# Mutations at the interface of a nanobody with a Microbacteriaceae glucokinase

The target was a glucokinase from Microbacteriaceae, or possibly one domain of it: MASVAILVNGLPGSGKSSLARQLGGILGAPVLAKDALKESFGELLPDGDSARLGGIAMDTLWRLAAETEGGVIVDAVLDRSRDLEFARRGLEVAGSPRTVELWCEVPVEVARERFAARQPSRAGVHRDWDAAFEAFQPLALGPVVRVDTSGPVEFEALVLELGSHFL

The starting nanobody (VHH) was: QVQLVESGGGLVQAGGSLRLSCAASGRTSRIKIAGWFRQAPGKEREFVAVVILNSGITDYAHSVKGRFTISRDNAKNTVYLQMNSLKPEDTAVYYCAVAHGFARKDDFQYWGQGTQVTVSS

This is the structural model for those sequences.
């Protein structure tokens, strides 16, 4: 069961996956990424419905978090209006950890540009930027720490701020 | 299971220095955070310093900031506390503690037996 969860959240293209990986290395904590699971499931079921596979990936992620002892980092795009009740239930499955949410904050234009640049294979089979992303809000199931990811992240300061919620 | 053994305590004059060591043995590969705590007679145990073993990032209680330095040697499974400019108020039993992941101060899972530090005026 997880005792602590750090939700690394933000718009697609906000740099949340890069931040989550770096933070995991700094803290020595496992990083559970929704997109990595969904990609694996899509390879197994190539004709599977994308939204359904995304839901299965999130359910799997919460169950994996339940197998951890101590802190876990969750890397997923989670919107308050869309995902709040599913995330609340998922955190219960994980062991009702103390939770802090990192909201990776960038101007929408920067997120859109990064999203387009990170998926060059999209020229053949890809999804366009979804305008609905621009209305996404943090879950706020615990303290929300906003992190400017438009430039380099000051990880030592971030870790000390996270410690104020846990240590 | 993890066993922690503190050493390096003793008697020192005010203004002096001591270096505490905490050697970990057992299933140490899952330890992520190590810290030092202290307890003076008749007082509650208090936080002194913490280090994240993977990165070496540290934090300190206000009362010791600038005087005490926590460090680690991951190859030796050992954590240190360098205590400089010691004051009589630093007199306490010092405890090493570790946790497998992020932990609140009250969530440290393994504790040493303590080492006495006495600072004479």

The site spanned target helices carrying G25 to L27 and E156 to F166, strand residues V4, I6, G71 and R98, and loop residues G28, A29, E69, G70 and L167. Numbering is sequential along each chain and follows no antibody scheme.

All structures and changes in binding were computed, and none was measured in a laboratory. A script chose the mutations, and each mutant was built from and compared with the best design so far, called the incumbent.

## R30K+F102I+R104G

In the starting nanobody, R30 of CDR1 formed a salt bridge with target E69. In CDR3, F102 lay against target L27, while R104 rested on target R98 and F166 and shared a backbone hydrogen bond with F166. Predicted affinity fell when all three were replaced. The mutant had no reliable pose, so the loss could not be traced to one mutation.

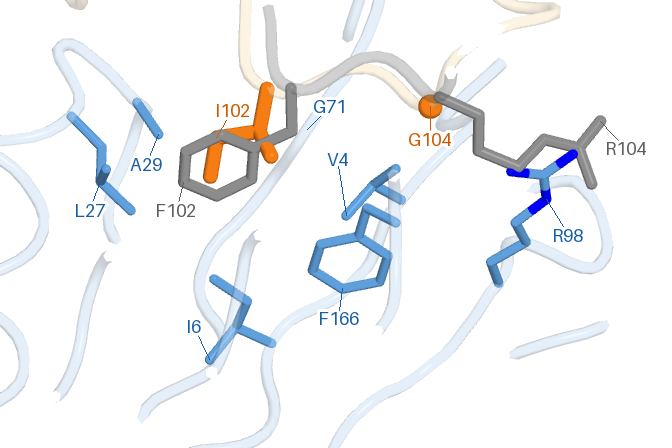
F102I and R104G near target L27, R98 and F166, with old side chains in gray, new ones in orange and target residues in blue. Dashes in these pictures mark polar contacts in a single prediction; only those that persist from model to model count as bonds in the text.

## F102S

Here F102 alone, the nanobody's CDR3 contact with target L27, became serine. The mutant was far less likely to bind, by the model, and could not be placed with confidence. A small polar side chain probably could not cover the hydrophobic surface that the ring had buried.

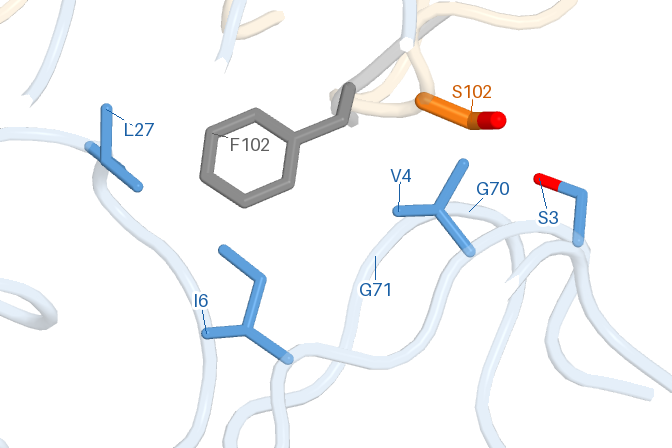
F102S, laid onto the earlier design's pose, near target V4, I6 and L27.

## H100Y+G101F+K105R

Within CDR3, H100 only grazed target E69, G101 made slight contact with target G70 and G71, and K105 leaned on target L167. Together the mutations gave a predicted gain, and this mutant became the incumbent.

Y100 settled against target E69 and G70, and R105 had no consistent partner. F101 reached target V4, I6, L27, A29, G70 and G71. Filling this largely nonpolar hollow was the most plausible source of the gain, although F101 was not tested alone.

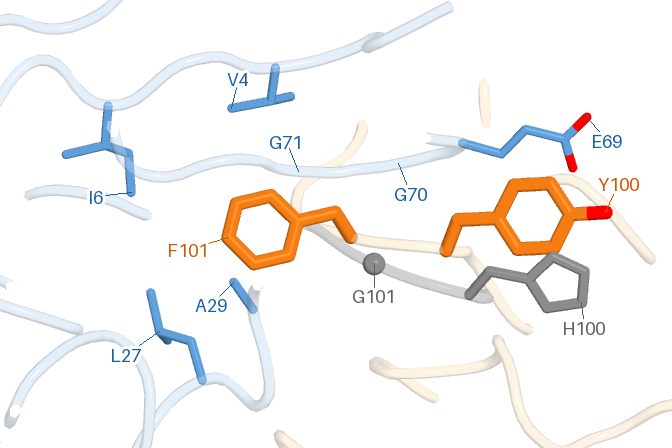
G101F and H100Y beside target V4, I6, L27, A29, E69, G70 and G71.

## I52T

I52, in CDR2, sat against target L27. With threonine there, the nanobody was predicted to bind worse. T52 merely brushed target V159. Nanobody N54 picked up contact with target L27, and I57 with target L160, but this apparently did not make up for a shorter, more polar side chain facing leucine.

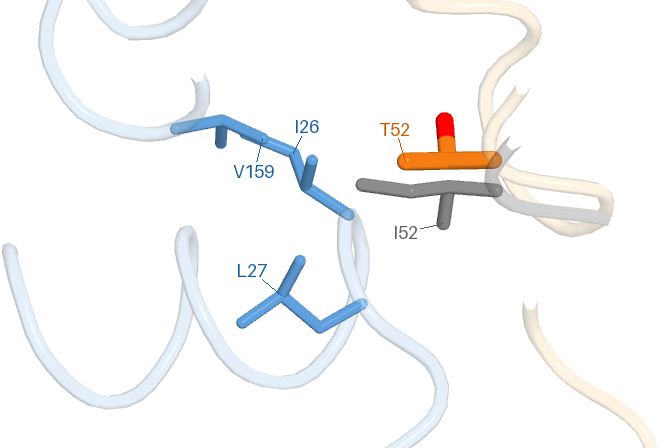
I52T near target I26, L27 and V159.

## S55K+Y100S+F102A

S55 of CDR2 touched target I26 and hydrogen-bonded to its backbone. Y100 covered target E69 and G70, and F102 by now contacted target L27, L162, G163 and F166. The triple mutation brought a large predicted loss and left no dependable pose. Removing the F102 ring might have sufficed, given F102S, but the other mutations could also have contributed.

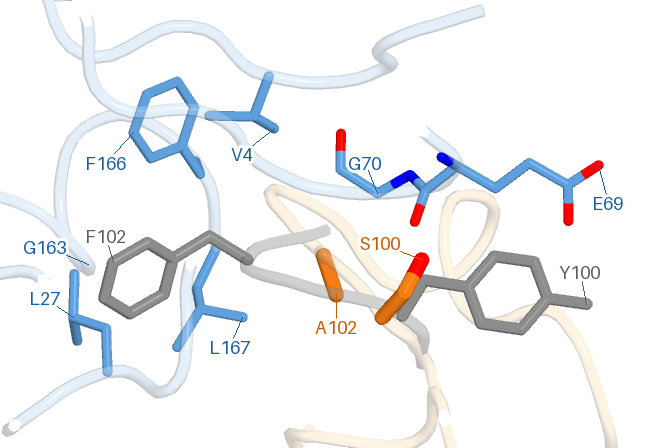
F102A and Y100S, laid onto the earlier design's pose, near target L27, E69, G70 and F166.

## T58A

T58 lay in CDR2 at the margin of the interface, scarcely reaching target L160. Predicted affinity rose with alanine, and the mutation was carried forward. A58 was just as marginal to L160, so the contacts did not explain the gain.

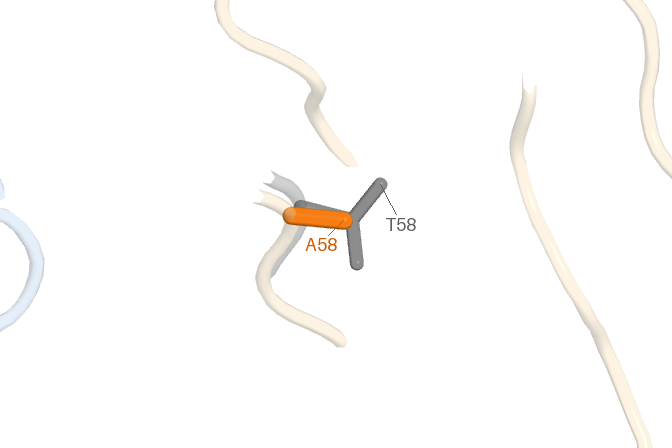
T58A, with no target residue close enough to be drawn.

## A58T+F101G+D107E

Nanobody A58 was in faint contact with target L160, F101 occupied the hollow around target V4, I6 and L27, and D107 of CDR3 formed a salt bridge with target R98. The mutant was less likely to bind, by the model.

E107 kept the salt bridge and T58 stayed peripheral, whereas G101 retained only light contact with target G70 and G71. Emptying the hollow was a likely cause, but the mutant also undid the favorable T58A.

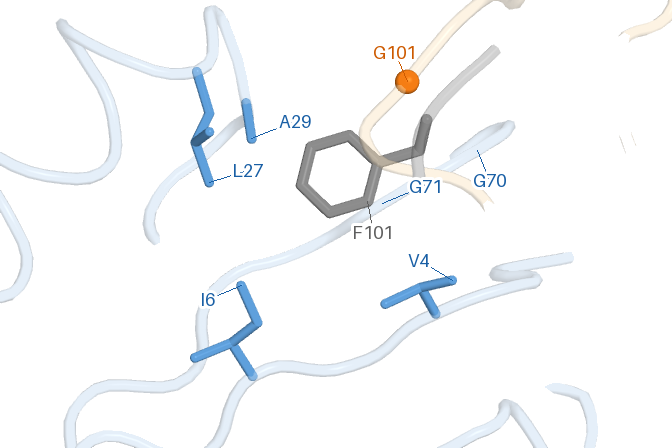
F101G beside target V4, I6, L27, A29, G70 and G71.

## I57F

I57 of CDR2 rested on E156 and V159 in a target helix. Phenylalanine was predicted to bind far worse, and no convincing pose emerged. The side chain was still hydrophobic, which suggested that a broad, rigid ring fitted poorly against this helix.

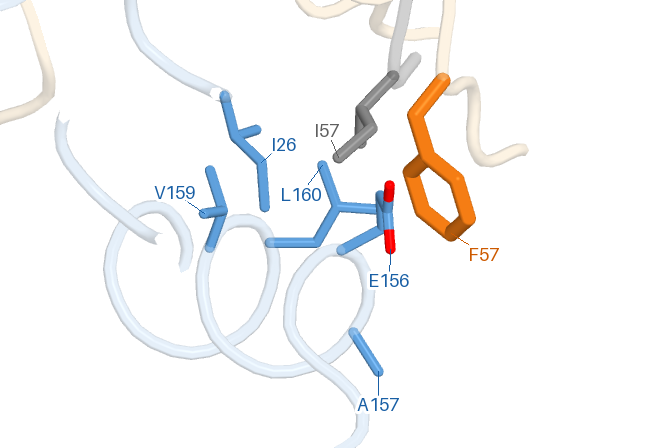
I57F near target E156, V159 and L160.

## Q109D

Q109, toward the end of CDR3, had no lasting contact with the target. Aspartate produced a large predicted gain, making this mutant the incumbent.

D109 also stayed clear of the target, but nearby contacts shifted. Nanobody R104 gained packing against target R98 and R105 against target L167, while D107 lost its salt bridge to R98. The new charge may have acted indirectly, by changing how the arginine-bearing loop sat.

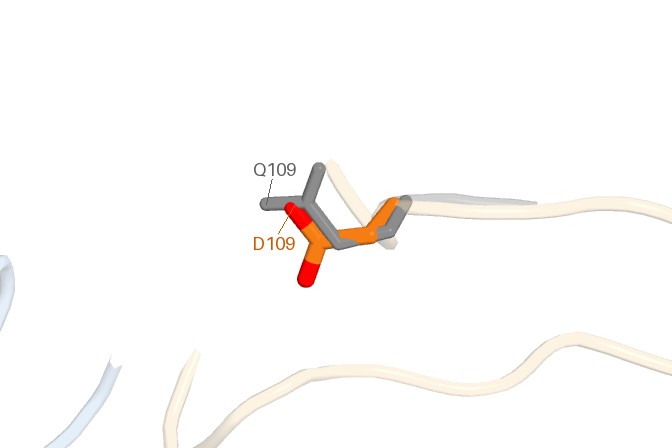
Q109D, with no target residue near enough to be shown.

## N54D

N54 of CDR2 touched target G28 and hydrogen-bonded to the backbone of target G25. Exchanging its amide for a carboxylate lowered predicted affinity. D54 lay against target L27 and G28, but the hydrogen bond was gone. The likely reason was that asparagine can donate a hydrogen bond to a backbone carbonyl, whereas charged aspartate cannot.

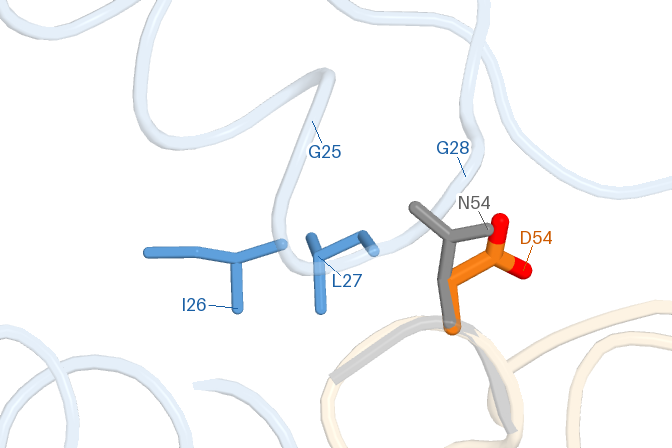
N54D beside target G25, I26, L27 and G28.

## R104E

Nanobody R104 lay against target L167 and, despite the shared positive charge, target R98. Its backbone was hydrogen-bonded to that of target F166. Reversing the charge resulted in a predicted loss.

E104 did form a salt bridge with R98, but it gave up the packing and the backbone bond, and nanobody R105 lost contact with L167. An exposed ion pair was apparently worth less than the fit it replaced.

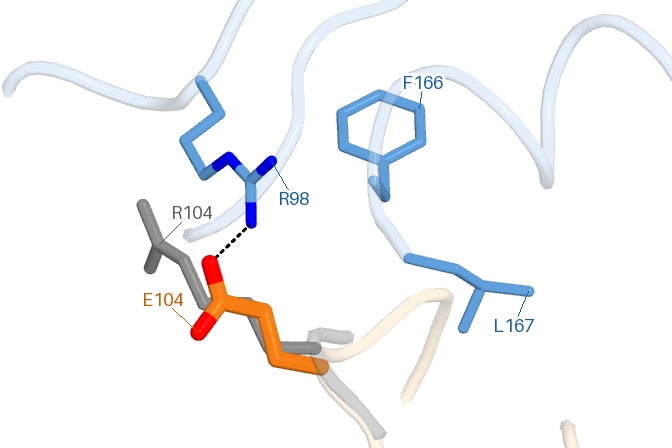
R104E near target R98, F166 and L167.

## S55A+F101Y+F102L

Nanobody S55 was hydrogen-bonded to the backbone of target I26, F101 filled the hollow by target V4 and I6, and F102 spanned target L27, L162, G163 and F166. Predicted affinity fell sharply.

A55 still touched I26 but without the hydrogen bond, and Y101 contacted only target G70, perhaps because the hollow could not accommodate a hydroxyl. L102 reached target V4, L27 and F166, and nanobody N54 slipped off target G28. Each mutation looked conservative, and their separate costs remained unresolved.

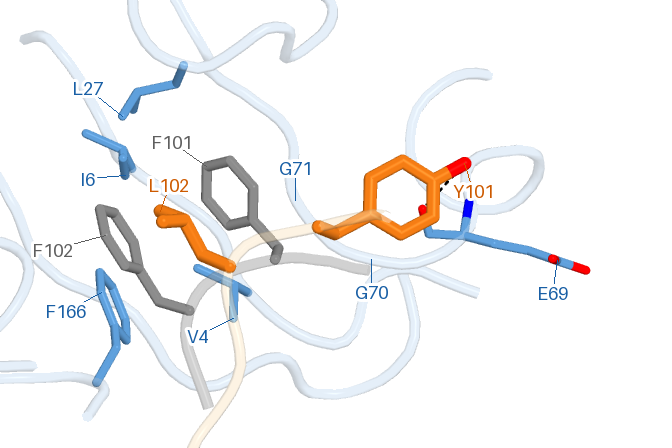
F102L and F101Y near target V4, I6, L27, G70 and F166.

## R105L

R105 of CDR3 lay against target L167. Leucine left predicted affinity about the same, and the incumbent was retained. L105 made the same contact, suggesting that the aliphatic stem of arginine served as well as leucine and that the charge mattered little.

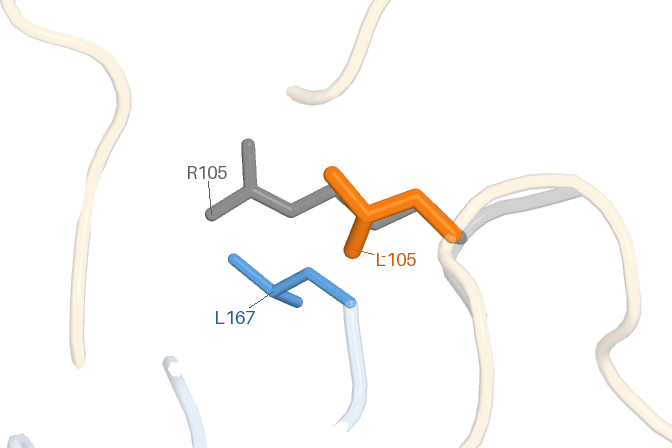
R105L beside target L167.

## R104Y

Tyrosine replaced nanobody R104, which touched target R98 and L167 and shared a backbone hydrogen bond with target F166. By the model, the mutant was much less likely to bind.

Y104 preserved that bond and lay against R98 and F166, though no longer against L167. As with glutamate, removing the like-charge pair did not help. Arginine's flexible reach may have suited this spot, but the modest change in contacts did not account for so large a loss.

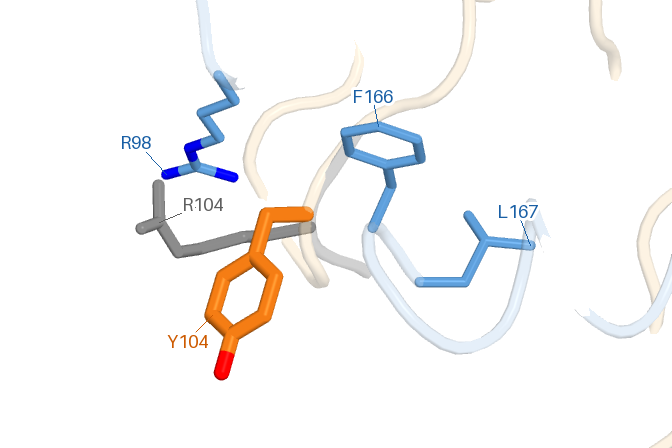
R104Y near target R98, F166 and L167.

## D59W

D59 of CDR2 touched only target L160. With tryptophan, the nanobody was predicted to bind about as well as before, and the mutation was not kept.

W59 spread over target V159, L160, G163 and L167 and hydrogen-bonded to the L160 backbone. Nanobody V50 and F102 also reached L167, but F102 lost target L162 and R105 lost L167. The added contacts may simply have been offset by those displaced.

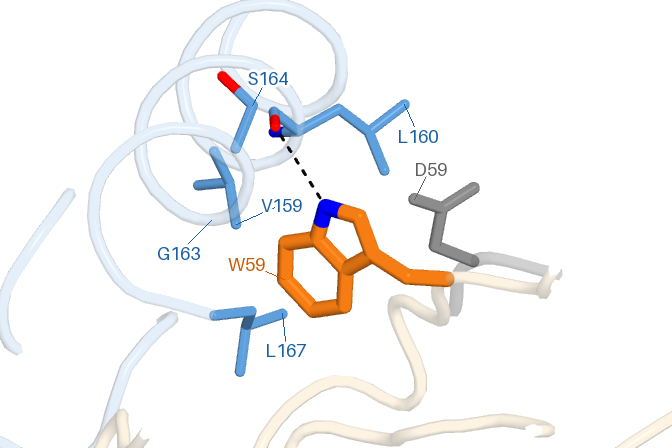
D59W alongside target V159, L160, G163 and L167.

## I52Y+Y100N+R104W

Nanobody I52 contacted target L27 and V159, Y100 lay on target E69, and R104 touched target R98 and L167 while bonding to the F166 backbone. The combination led to a large predicted loss.

Y52 kept both partners, N100 made no stable contact, and W104 held R98 and the backbone bond but not L167. Nanobody S55 lost its hydrogen bond to target I26, while V50 gained target L167 and F102 gained target V4 and I6. The result was consistent with R104Y, although no single mutation could be blamed.

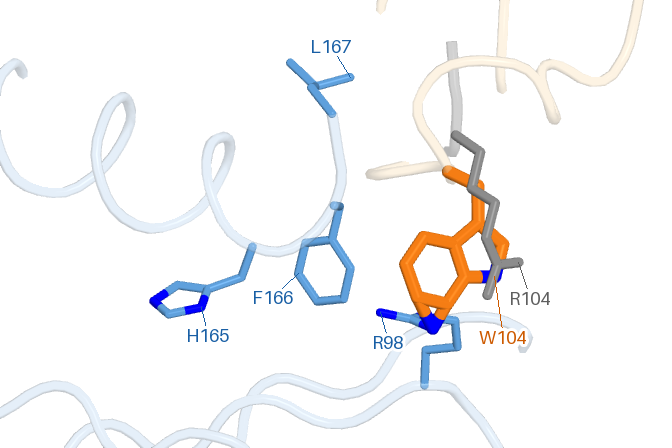
R104W near target R98, H165, F166 and L167.

## The final design

The best design was the Q109D mutant, which carried T58A+H100Y+G101F+K105R+Q109D relative to the start: QVQLVESGGGLVQAGGSLRLSCAASGRTSRIKIAGWFRQAPGKEREFVAVVILNSGIADYAHSVKGRFTISRDNAKNTVYLQMNSLKPEDTAVYYCAVAYFFARRDDFDYWGQGTQVTVSS

It was predicted to bind far better than the starting nanobody, and its interface was modelled with confidence.

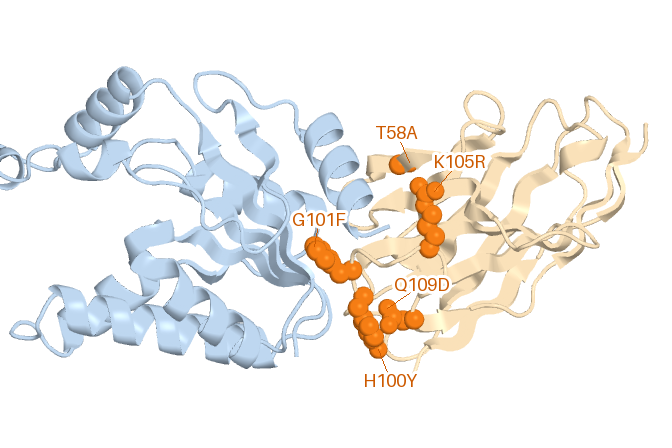
The final complex, with the target in pale blue, the nanobody in pale orange and side chains that differ from the start as orange spheres.

## What this target wants from a binder

The predictions favored a hydrophobic center around target L27. Nanobody F102 bridged L27 and the helix bearing target F166, and every mutant lacking it was predicted to bind worse. F101 filled the adjoining hollow by target V4 and I6, although the evidence for it came only from combined mutations. In CDR2, isoleucine was preferred over threonine at position 52 and over phenylalanine at 57.

Around that center, the models favored neutral hydrogen-bonding side chains, with N54 and, less certainly, S55 meeting the target backbone at G25 and I26. Nanobody K32 bonded to the backbone of target G28, and R30 and Y100 met target E69, though none of the three was varied alone. Arginine was the preferred residue at 104 despite neighboring target R98. Away from the main contacts, A58 and especially D109 improved predicted affinity, while position 59 tolerated tryptophan and 105 tolerated leucine.

The predictions argued against shrinking F102, adding polarity at 52, placing an aromatic ring at 57 or 104, and introducing an acid at 54 or 104. Neither a new salt bridge nor a wider contact surface was enough in itself to raise predicted affinity.